Changing an antibody Fv against a helix-turn-helix protein, one trial at a time

The target is a helix-turn-helix DNA-binding protein, and the sequence used may be only one domain of it. Proteins of this family typically use one helix of the motif to read DNA.

Target sequence: MSSPTRELIEIQLGATKRKSLTGLVRQGRQAGHGWRKIADAVSRESGIPVSHTTIARWFENEAVTS

The binder is an antibody Fv, a VH and a VL domain. Its starting sequences were:

Starting design: VH: QVQLVQSGAEVKKPGSSVKVSCKASGGTISNSYISWVRQAPGQGLEWMGGILTTFGVANYAQKFQGRVTITADESTSTAYMELSSLRSEDTAVYYCARYEFTDDSDDPNEVSMKQIWGQGTTVTVSS VL: QSALTQPASVSASPGQSITISCTGTSSDGVSIDDVSWYQQHPGKAPKLLIFDVSYRISGVSHRFSGSKSGNTASLTISGLQAEDEADYYCASNDEKEQRVFGTGTKVTVL

This is the structural model for those sequences.
Amino acid sequence: MSSPTRELIEIQLGATKRKSLTGLVRQGRQAGHGWRKIADAVSRESGIPVSHTTIARWFENEAVTS
Amino acid sequence: QVQLVQSGAEVKKPGSSVKVSCKASGGTISNSYISWVRQAPGQGLEWMGGILTTFGVANYAQKFQGRVTITADESTSTAYMELSSLRSEDTAVYYCARYEFTDDSDDPNEVSMKQIWGQGTTVTVSS
Amino acid sequence: QSALTQPASVSASPGQSITISCTGTSSDGVSIDDVSWYQQHPGKAPKLLIFDVSYRISGVSHRFSGSKSGNTASLTISGLQAEDEADYYCASNDEKEQRVFGTGTKVTVL
């Protein structure tokens, strides 16, 4: 089941910034950032505010391999 | 500074429709999410939906699904909310709002954004 | 019906601190893990004060702080001033990402 908000974020990122949500999250995790800082980056880049709890929930079951 | 300027007050009969406008002044609505919130007299705030302006992709509160249409026109920097099949309980002040992001802050307890609201549009539905 | 319950009113004298609670119900799927807080003066549009439980919006006074414990989020206003007299709303999203506002609290400065 897809999240409507997640879909809106992906649309905005893909078209305006040439980025993806997964890409931003991977970049932040590889830089050692916590979910707050990742959520802030996603919010700024997409224009859609998202909480750190929401970002963490979206990716809790998605493995980011080394 | 960007301001959101809304259309003027409206008096409507039950069963009709209303279309409220929200124009960005001193800037554009491009690449933003515009949300719509209403407030009935003496009542709290109620979210209606919003729109990604560049793509015209809207999402709606379930309560209003089927009666509300949210659109945007980038060429005039204006968003619209249309509510159909009006009833007396739709009497309210209707607001538009958007987020604006600022430079990062050194304060770890601050988020680098603010929210800009329109002045509100009073819609009265009466027989 | 709102799934976020607030006290109807809270009052205190200038210089005191007050706390406004916002309690969610798990049966409606509304979480307080990402609560926002809004201030609204009479006849004016709401103003966002706090995002994501505890984070101040840019330019908001440090007298405002947010927290949560259990299933209750709280907005604290320290050093209460006359201009703080307003209505205050919490807000969060439910599991279907429907934005839900709390019942609202009128703050009176005595």

Residues are numbered sequentially along each chain, not by an antibody scheme. The site combines several surfaces. One helix offers L8, I11, Q12, A15 and T16, with S3, P4 and T5 near the chain's start. A loop runs through G47, I48, P49, V50 and S51, and H52, T53 and T54 follow it. Three arginines, R36, R44 and R57, add positive charge, and D40 adds a negative one. In the starting model VH covered the first helix and part of the loop, while VL covered the rest of the loop, R36 and the chain's start.

Structures and outcomes alike are computed, not measured: each verdict on binding rests on how well a structure prediction model rated the interface. Every trial edited the template, meaning the best design so far.

Trial 1 made four VL edits: D34->Q, D52->Q, Y55->W and E97->Y. D34 made only slight contact with S51 and T54. D52 packed against S51 and hydrogen-bonded to both the backbone and side chain of H52. Y55 lay on R36, and E97 hydrogen-bonded to S3 and T5 while packing on P4 and T5. The set was predicted to impair binding severely, so the template was unchanged. The model gave no trustworthy placement, so there are no new contacts to read. Three of the edits removed an acid, which may have mattered near a basic target, but the four can't be separated.

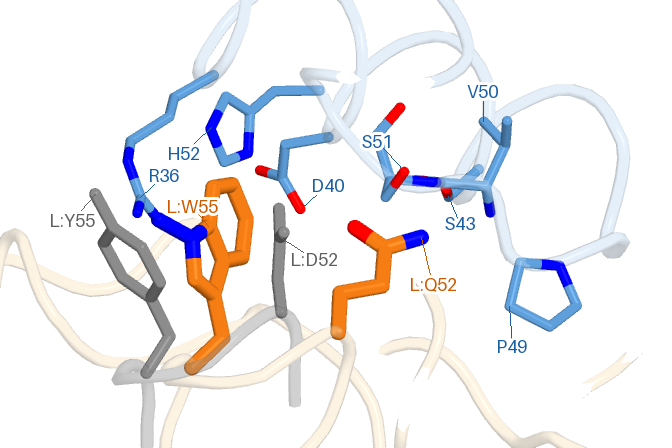
VL D52->Q and Y55->W, old side chains in gray and new ones in orange, near target residues R36, S51 and H52 in blue. The close-ups each come from a single predicted structure, whose polar contacts are dashed; only those that persist from model to model count as bonds in the text.

Trial 2 paired VH D104->E with VH S112->G, both in CDR-H3. D104 formed a salt bridge with R44, and S112 made marginal contact with the same arginine. The pair was predicted to improve binding and became the template. E104 kept the salt bridge, though it also sat near the like-charged D40, and G112 gained a backbone hydrogen bond to R44. That extra bond is a plausible reason for the gain, but the edits were not tested apart.

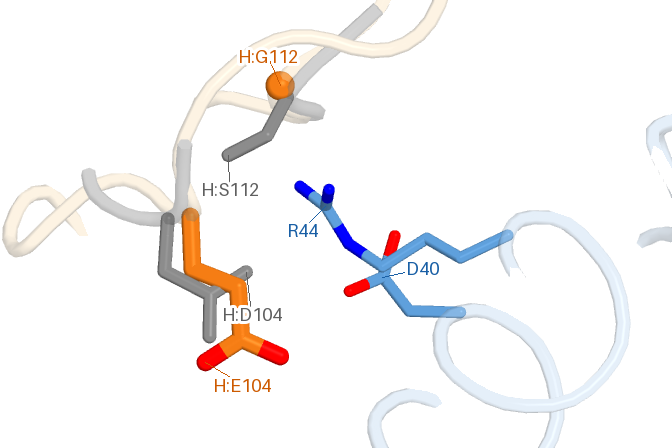
VH D104->E and S112->G beside target residues D40 and R44.

Trial 3 was a single edit, VH L52->M in CDR-H2. L52 sat in the greasiest part of the site, packed on L8, I11, Q12 and I48. Predicted binding was weaker, and L52 stayed. M52 still touched Q12 and I48 but no longer L8 or I11, and the backbone hydrogen bond from VH N31 to Q12 disappeared as well. Methionine is also hydrophobic, so the likely problem was poorer fit rather than polarity.

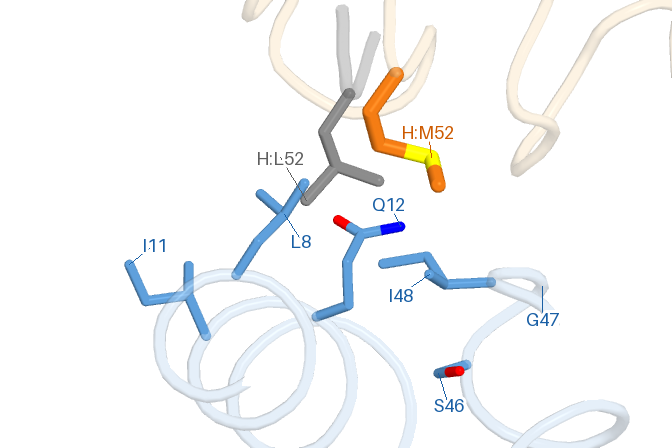
VH L52->M, with target residues L8, I11, Q12 and I48.

Trial 4 changed VH F55->T, VH Y99->G, VL D34->S and VL F51->Y. F55 packed on I11 and A15, Y99 on P49, D34 on S51, and F51, a framework residue, on P49 and V50. Together the edits were expected to hurt binding badly, and the template was kept. No reliable pose came back. Three of the four removed hydrophobic or aromatic surface or made it more polar, which may explain the loss, but no single edit can be blamed.

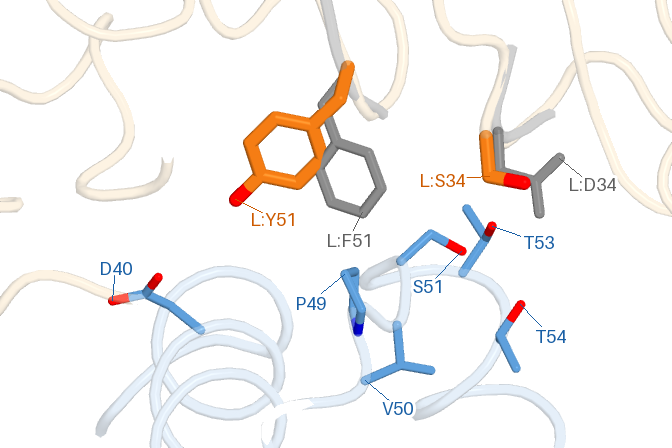
VL F51->Y and D34->S, laid onto the earlier design's pose, near target residues P49, V50, S51 and T54.

Trial 5 put VH F101->Y and VH T102->I side by side in CDR-H3. F101 packed on S43, R44 and G47, and T102 made a backbone hydrogen bond to R44. The pair was computed to be unfavorable, and neither edit was carried forward. Y101 nevertheless packed on the same three residues, and I102 kept the backbone bond. The only listed loss was a hydrogen bond from VH T54 to Q12, some way from the edits, so the contacts don't really explain the result.

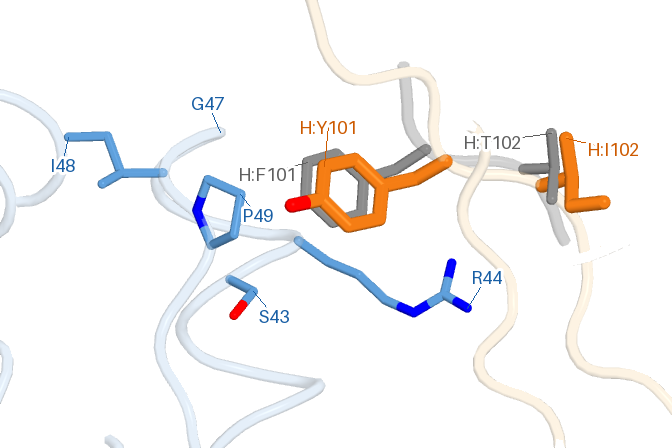
VH F101->Y and T102->I, with target residues S43, R44 and G47.

Trial 6 returned to the same phenylalanine with VH F101->I, alongside VL D33->Y in CDR-L1. F101 had its contacts with S43, R44 and G47, while D33 only grazed T53. Predicted binding was much weaker, and the template stood. The pose was not dependable enough to show new contacts. Isoleucine is greasy but lacks an aromatic ring, which may count at this spot, though the D33 edit could equally have contributed.

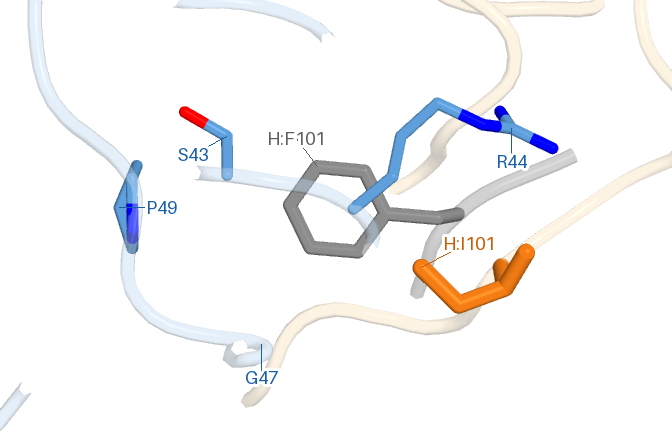
VH F101->I, with target residues S43, R44, G47 and P49.

Trial 7 combined VH Q115->M with VL S31->R. Neither original residue had a steady contact with the target. The pair was predicted to help binding, and both edits entered the template. M115 still touched nothing on the target. R31 packed on R57 despite the like charges, and neighboring VL D33 gained a salt bridge with R57 and a backbone hydrogen bond to T53. The new acid-to-arginine pairing probably outweighed the repulsion, though the share owed to each edit is unknown.

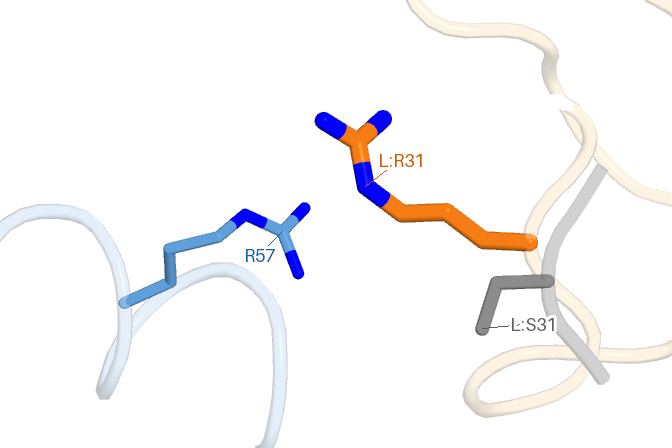
VL S31->R beside target residue R57.

Trial 8 tested VH F101->D alone. F101 still packed on S43, R44 and G47. The edit was computed to be strongly unfavorable and was dropped. The model lost confidence in the pose altogether. An acid near R44 might look attractive on charge grounds, but aspartate is small and polar, and it probably could not replace the aromatic surface.

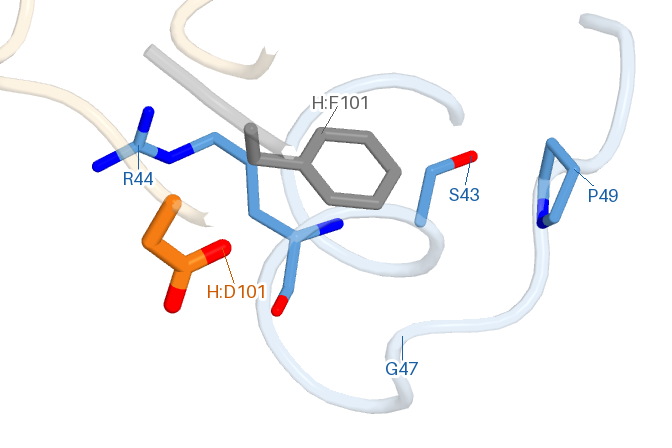
VH F101->D, with target residues S43, R44, G47 and P49.

Trial 9 made four edits: VH T54->V, VL R31->D, VL D34->T and VL D52->T. T54 hydrogen-bonded to Q12, R31 packed on R57, and D34 packed on S51. D52 held S51 and H52, with hydrogen bonds to H52's backbone and side chain. The set was expected to hurt binding a great deal, so the template did not change. Once more no pose could be trusted. Losing the acid at D52 is one candidate cause, but the trial can't single it out.

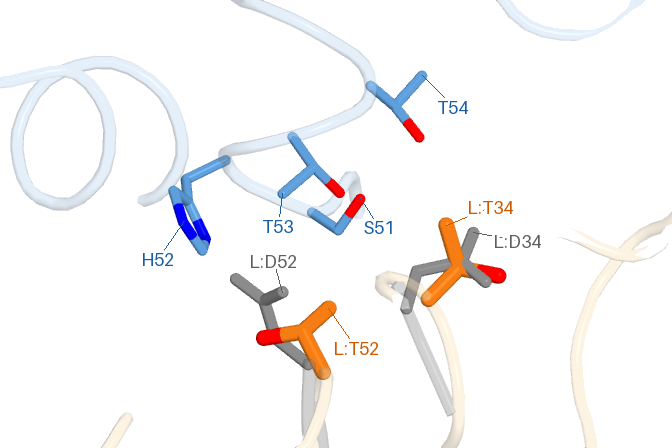
VL D52->T and D34->T, laid onto the earlier design's pose, near target residues S51, H52, T53 and T54.

Trial 10 was VH F55->V by itself. F55 packed on I11 and A15 of the first helix. The smaller residue was predicted to make binding stronger, and V55 joined the template. It kept I11 but not A15. Nearby, VH N59 packed on L8 and VH T54 packed on T16, while T54's hydrogen bond to Q12 was lost. Valine is still hydrophobic, and its smaller size may have let its neighbors settle closer to the helix.

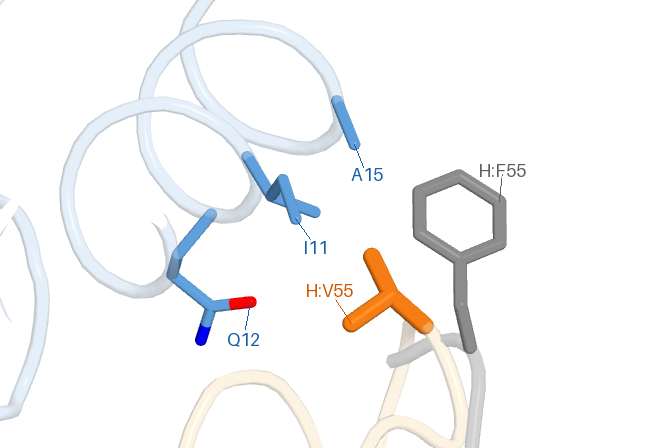
VH F55->V, with target residues I11, Q12 and A15.

Trial 11 was another single edit, VH Y99->R. Y99 packed on P49 in the target's loop. Predicted binding fell sharply, and Y99 was retained. R99 was still modelled against P49, so the contact list alone doesn't account for the size of the drop. A charged, non-aromatic side chain is probably a poorer partner for proline than a tyrosine ring.

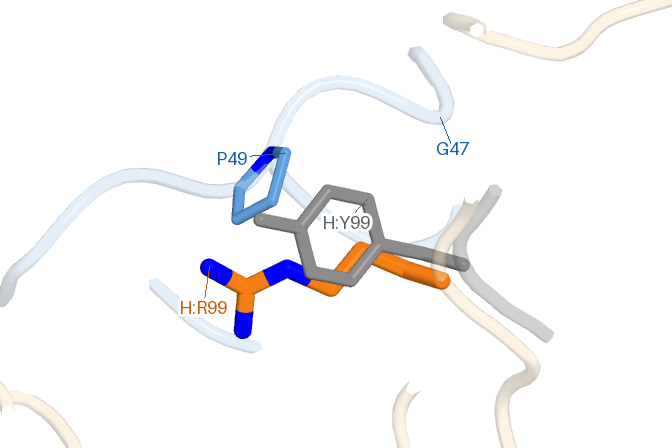
VH Y99->R, with target residues G47 and P49.

Trial 12 brought together VH N109->D, VL Y55->S, VL K96->S and VL R99->L. Only Y55 touched the target, packing on R36; the other three had no steady contact. The group was computed to be favorable, and all four edits were carried forward. S55 hydrogen-bonded to R36, and VL D52 gained a salt bridge with the same arginine. Exchanging a bulky ring for a small polar residue may have made room for that pairing, but the other three edits may have helped too.

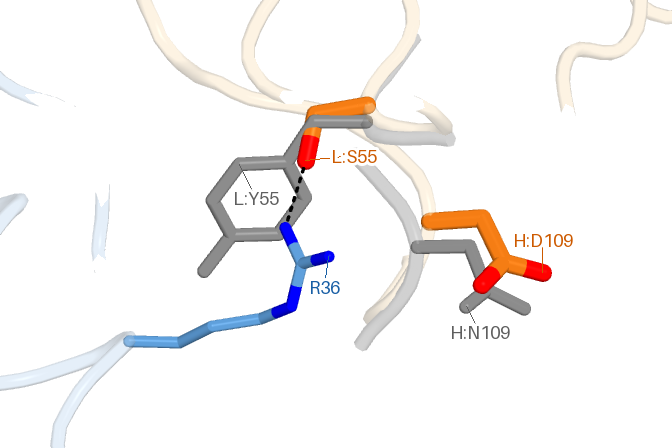
VL Y55->S and VH N109->D, with target residue R36.

Trial 13 isolated VL D52->G. By now D52 had a salt bridge and a backbone hydrogen bond to R36, packed on S51 and H52, and hydrogen-bonded to H52's backbone and side chain. Removing its side chain was predicted to weaken binding, and D52 remained. G52 had only faint contact with S51 and H52. VL D34 picked up hydrogen bonds to S51 and T54, which evidently did not compensate. The likely reason is the loss of the acid that paired with R36.

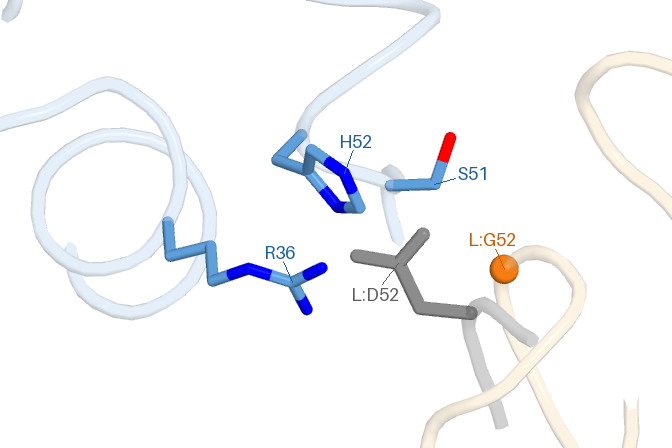
VL D52->G, with target residues R36, S51 and H52.

Trial 14 joined VH D109->N, which restored the earlier residue, to VL D34->P. D109 had no steady target contact, and D34 touched S51, T53 and T54 only lightly. The pair was expected to impair binding, and the template was left alone. N109 still made no steady contact, and P34 packed on S51. However, VL D33 lost its salt bridge with R57 and its backbone hydrogen bond to T53, gaining only another hydrogen bond to T53. Proline's rigidity may have disturbed the neighboring D33, though D109->N can't be excluded.

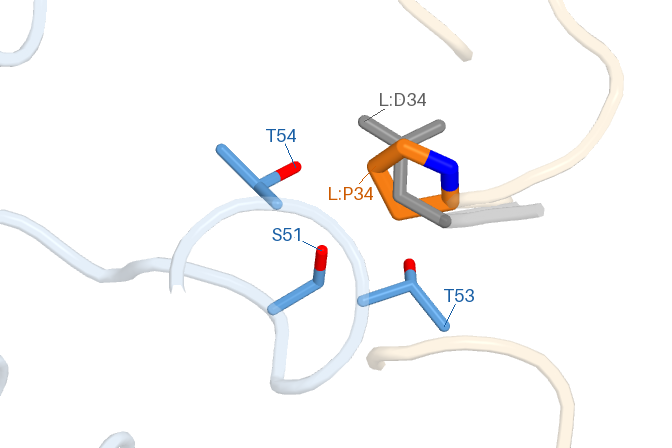
VL D34->P, with target residues S51, T53 and T54.

Trial 15 changed VL R31->F and VL E97->K. R31 packed on R57. E97 hydrogen-bonded to S3 and T5, including T5's backbone, and packed on both. Predicted binding was weaker, and both original residues stayed. F31 had no steady contact, and K97 packed on S3 and P4 without the hydrogen bonds. Lost polar contacts at E97 are a reasonable explanation, but the R31 edit also cost a contact.

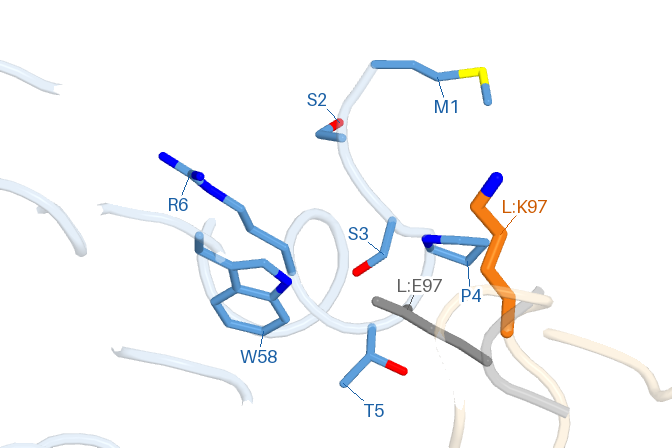
VL E97->K, with target residues S3, P4 and T5.

Trial 16 paired VH N31->G with VH E104->D. N31 made a backbone hydrogen bond to Q12 and packed on T16, while E104 had only weak contact with R44. Predicted binding was essentially unchanged, so the template was not replaced. G31 kept the backbone bond but lost T16, and D104 formed a salt bridge with R44. These small changes may have offset each other.

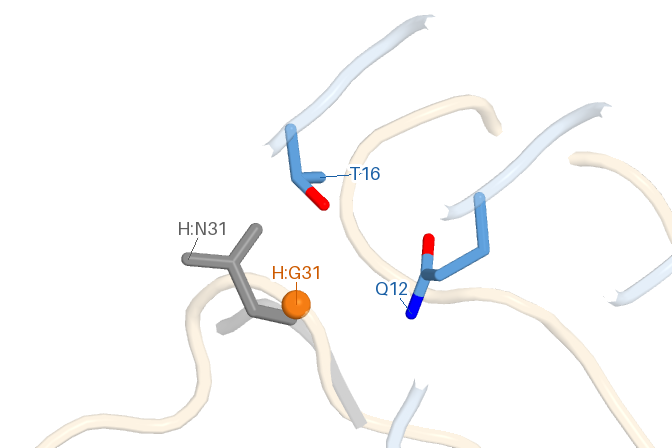
VH N31->G, with target residues Q12 and T16.

The best design overall was therefore the template set in trial 12. It carries VH F55->V, D104->E, N109->D, S112->G and Q115->M, and VL S31->R, Y55->S, K96->S and R99->L. Its predicted binding is much stronger than the starting design's, and its modelled interface is confident. Whether it really binds is unknown.

Final design: VH: QVQLVQSGAEVKKPGSSVKVSCKASGGTISNSYISWVRQAPGQGLEWMGGILTTVGVANYAQKFQGRVTITADESTSTAYMELSSLRSEDTAVYYCARYEFTDESDDPDEVGMKMIWGQGTTVTVSS VL: QSALTQPASVSASPGQSITISCTGTSSDGVRIDDVSWYQQHPGKAPKLLIFDVSSRISGVSHRFSGSKSGNTASLTISGLQAEDEADYYCASNDESEQLVFGTGTKVTVL

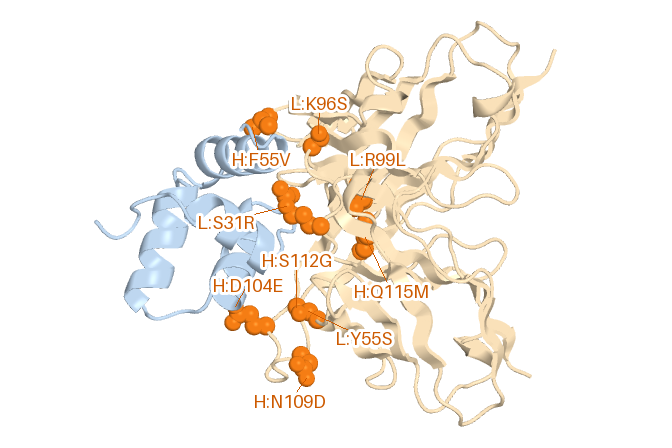
The whole final complex, target in pale blue and binder in pale orange, with side chains that differ from the start shown as orange spheres.

What does this target want from a binder? Against the first helix, the predictions favor hydrophobic side chains of the right size: leucine at VH 52, where methionine alone did worse, and valine at VH 55, where it did better than phenylalanine. Around the loop, they favor aromatics at VH 99 and 101. Arginine at 99 and aspartate at 101 each did far worse alone, and tyrosine at 101 did worse, though only alongside another edit.

On the VL side, the clearest call is for an acid at 52, facing R36 and H52: glycine alone did worse, and the sets containing glutamine or threonine did far worse. Glutamate at VL 97, near S3 and T5, and aspartate at VL 34 also look worth keeping, but their replacements were always tested with other edits. So was serine at VL 55 and arginine at VL 31. At VH 104 either acid seems acceptable near R44. The things to avoid are polar or charged replacements in the aromatic patch, and loss of the acid that meets R36.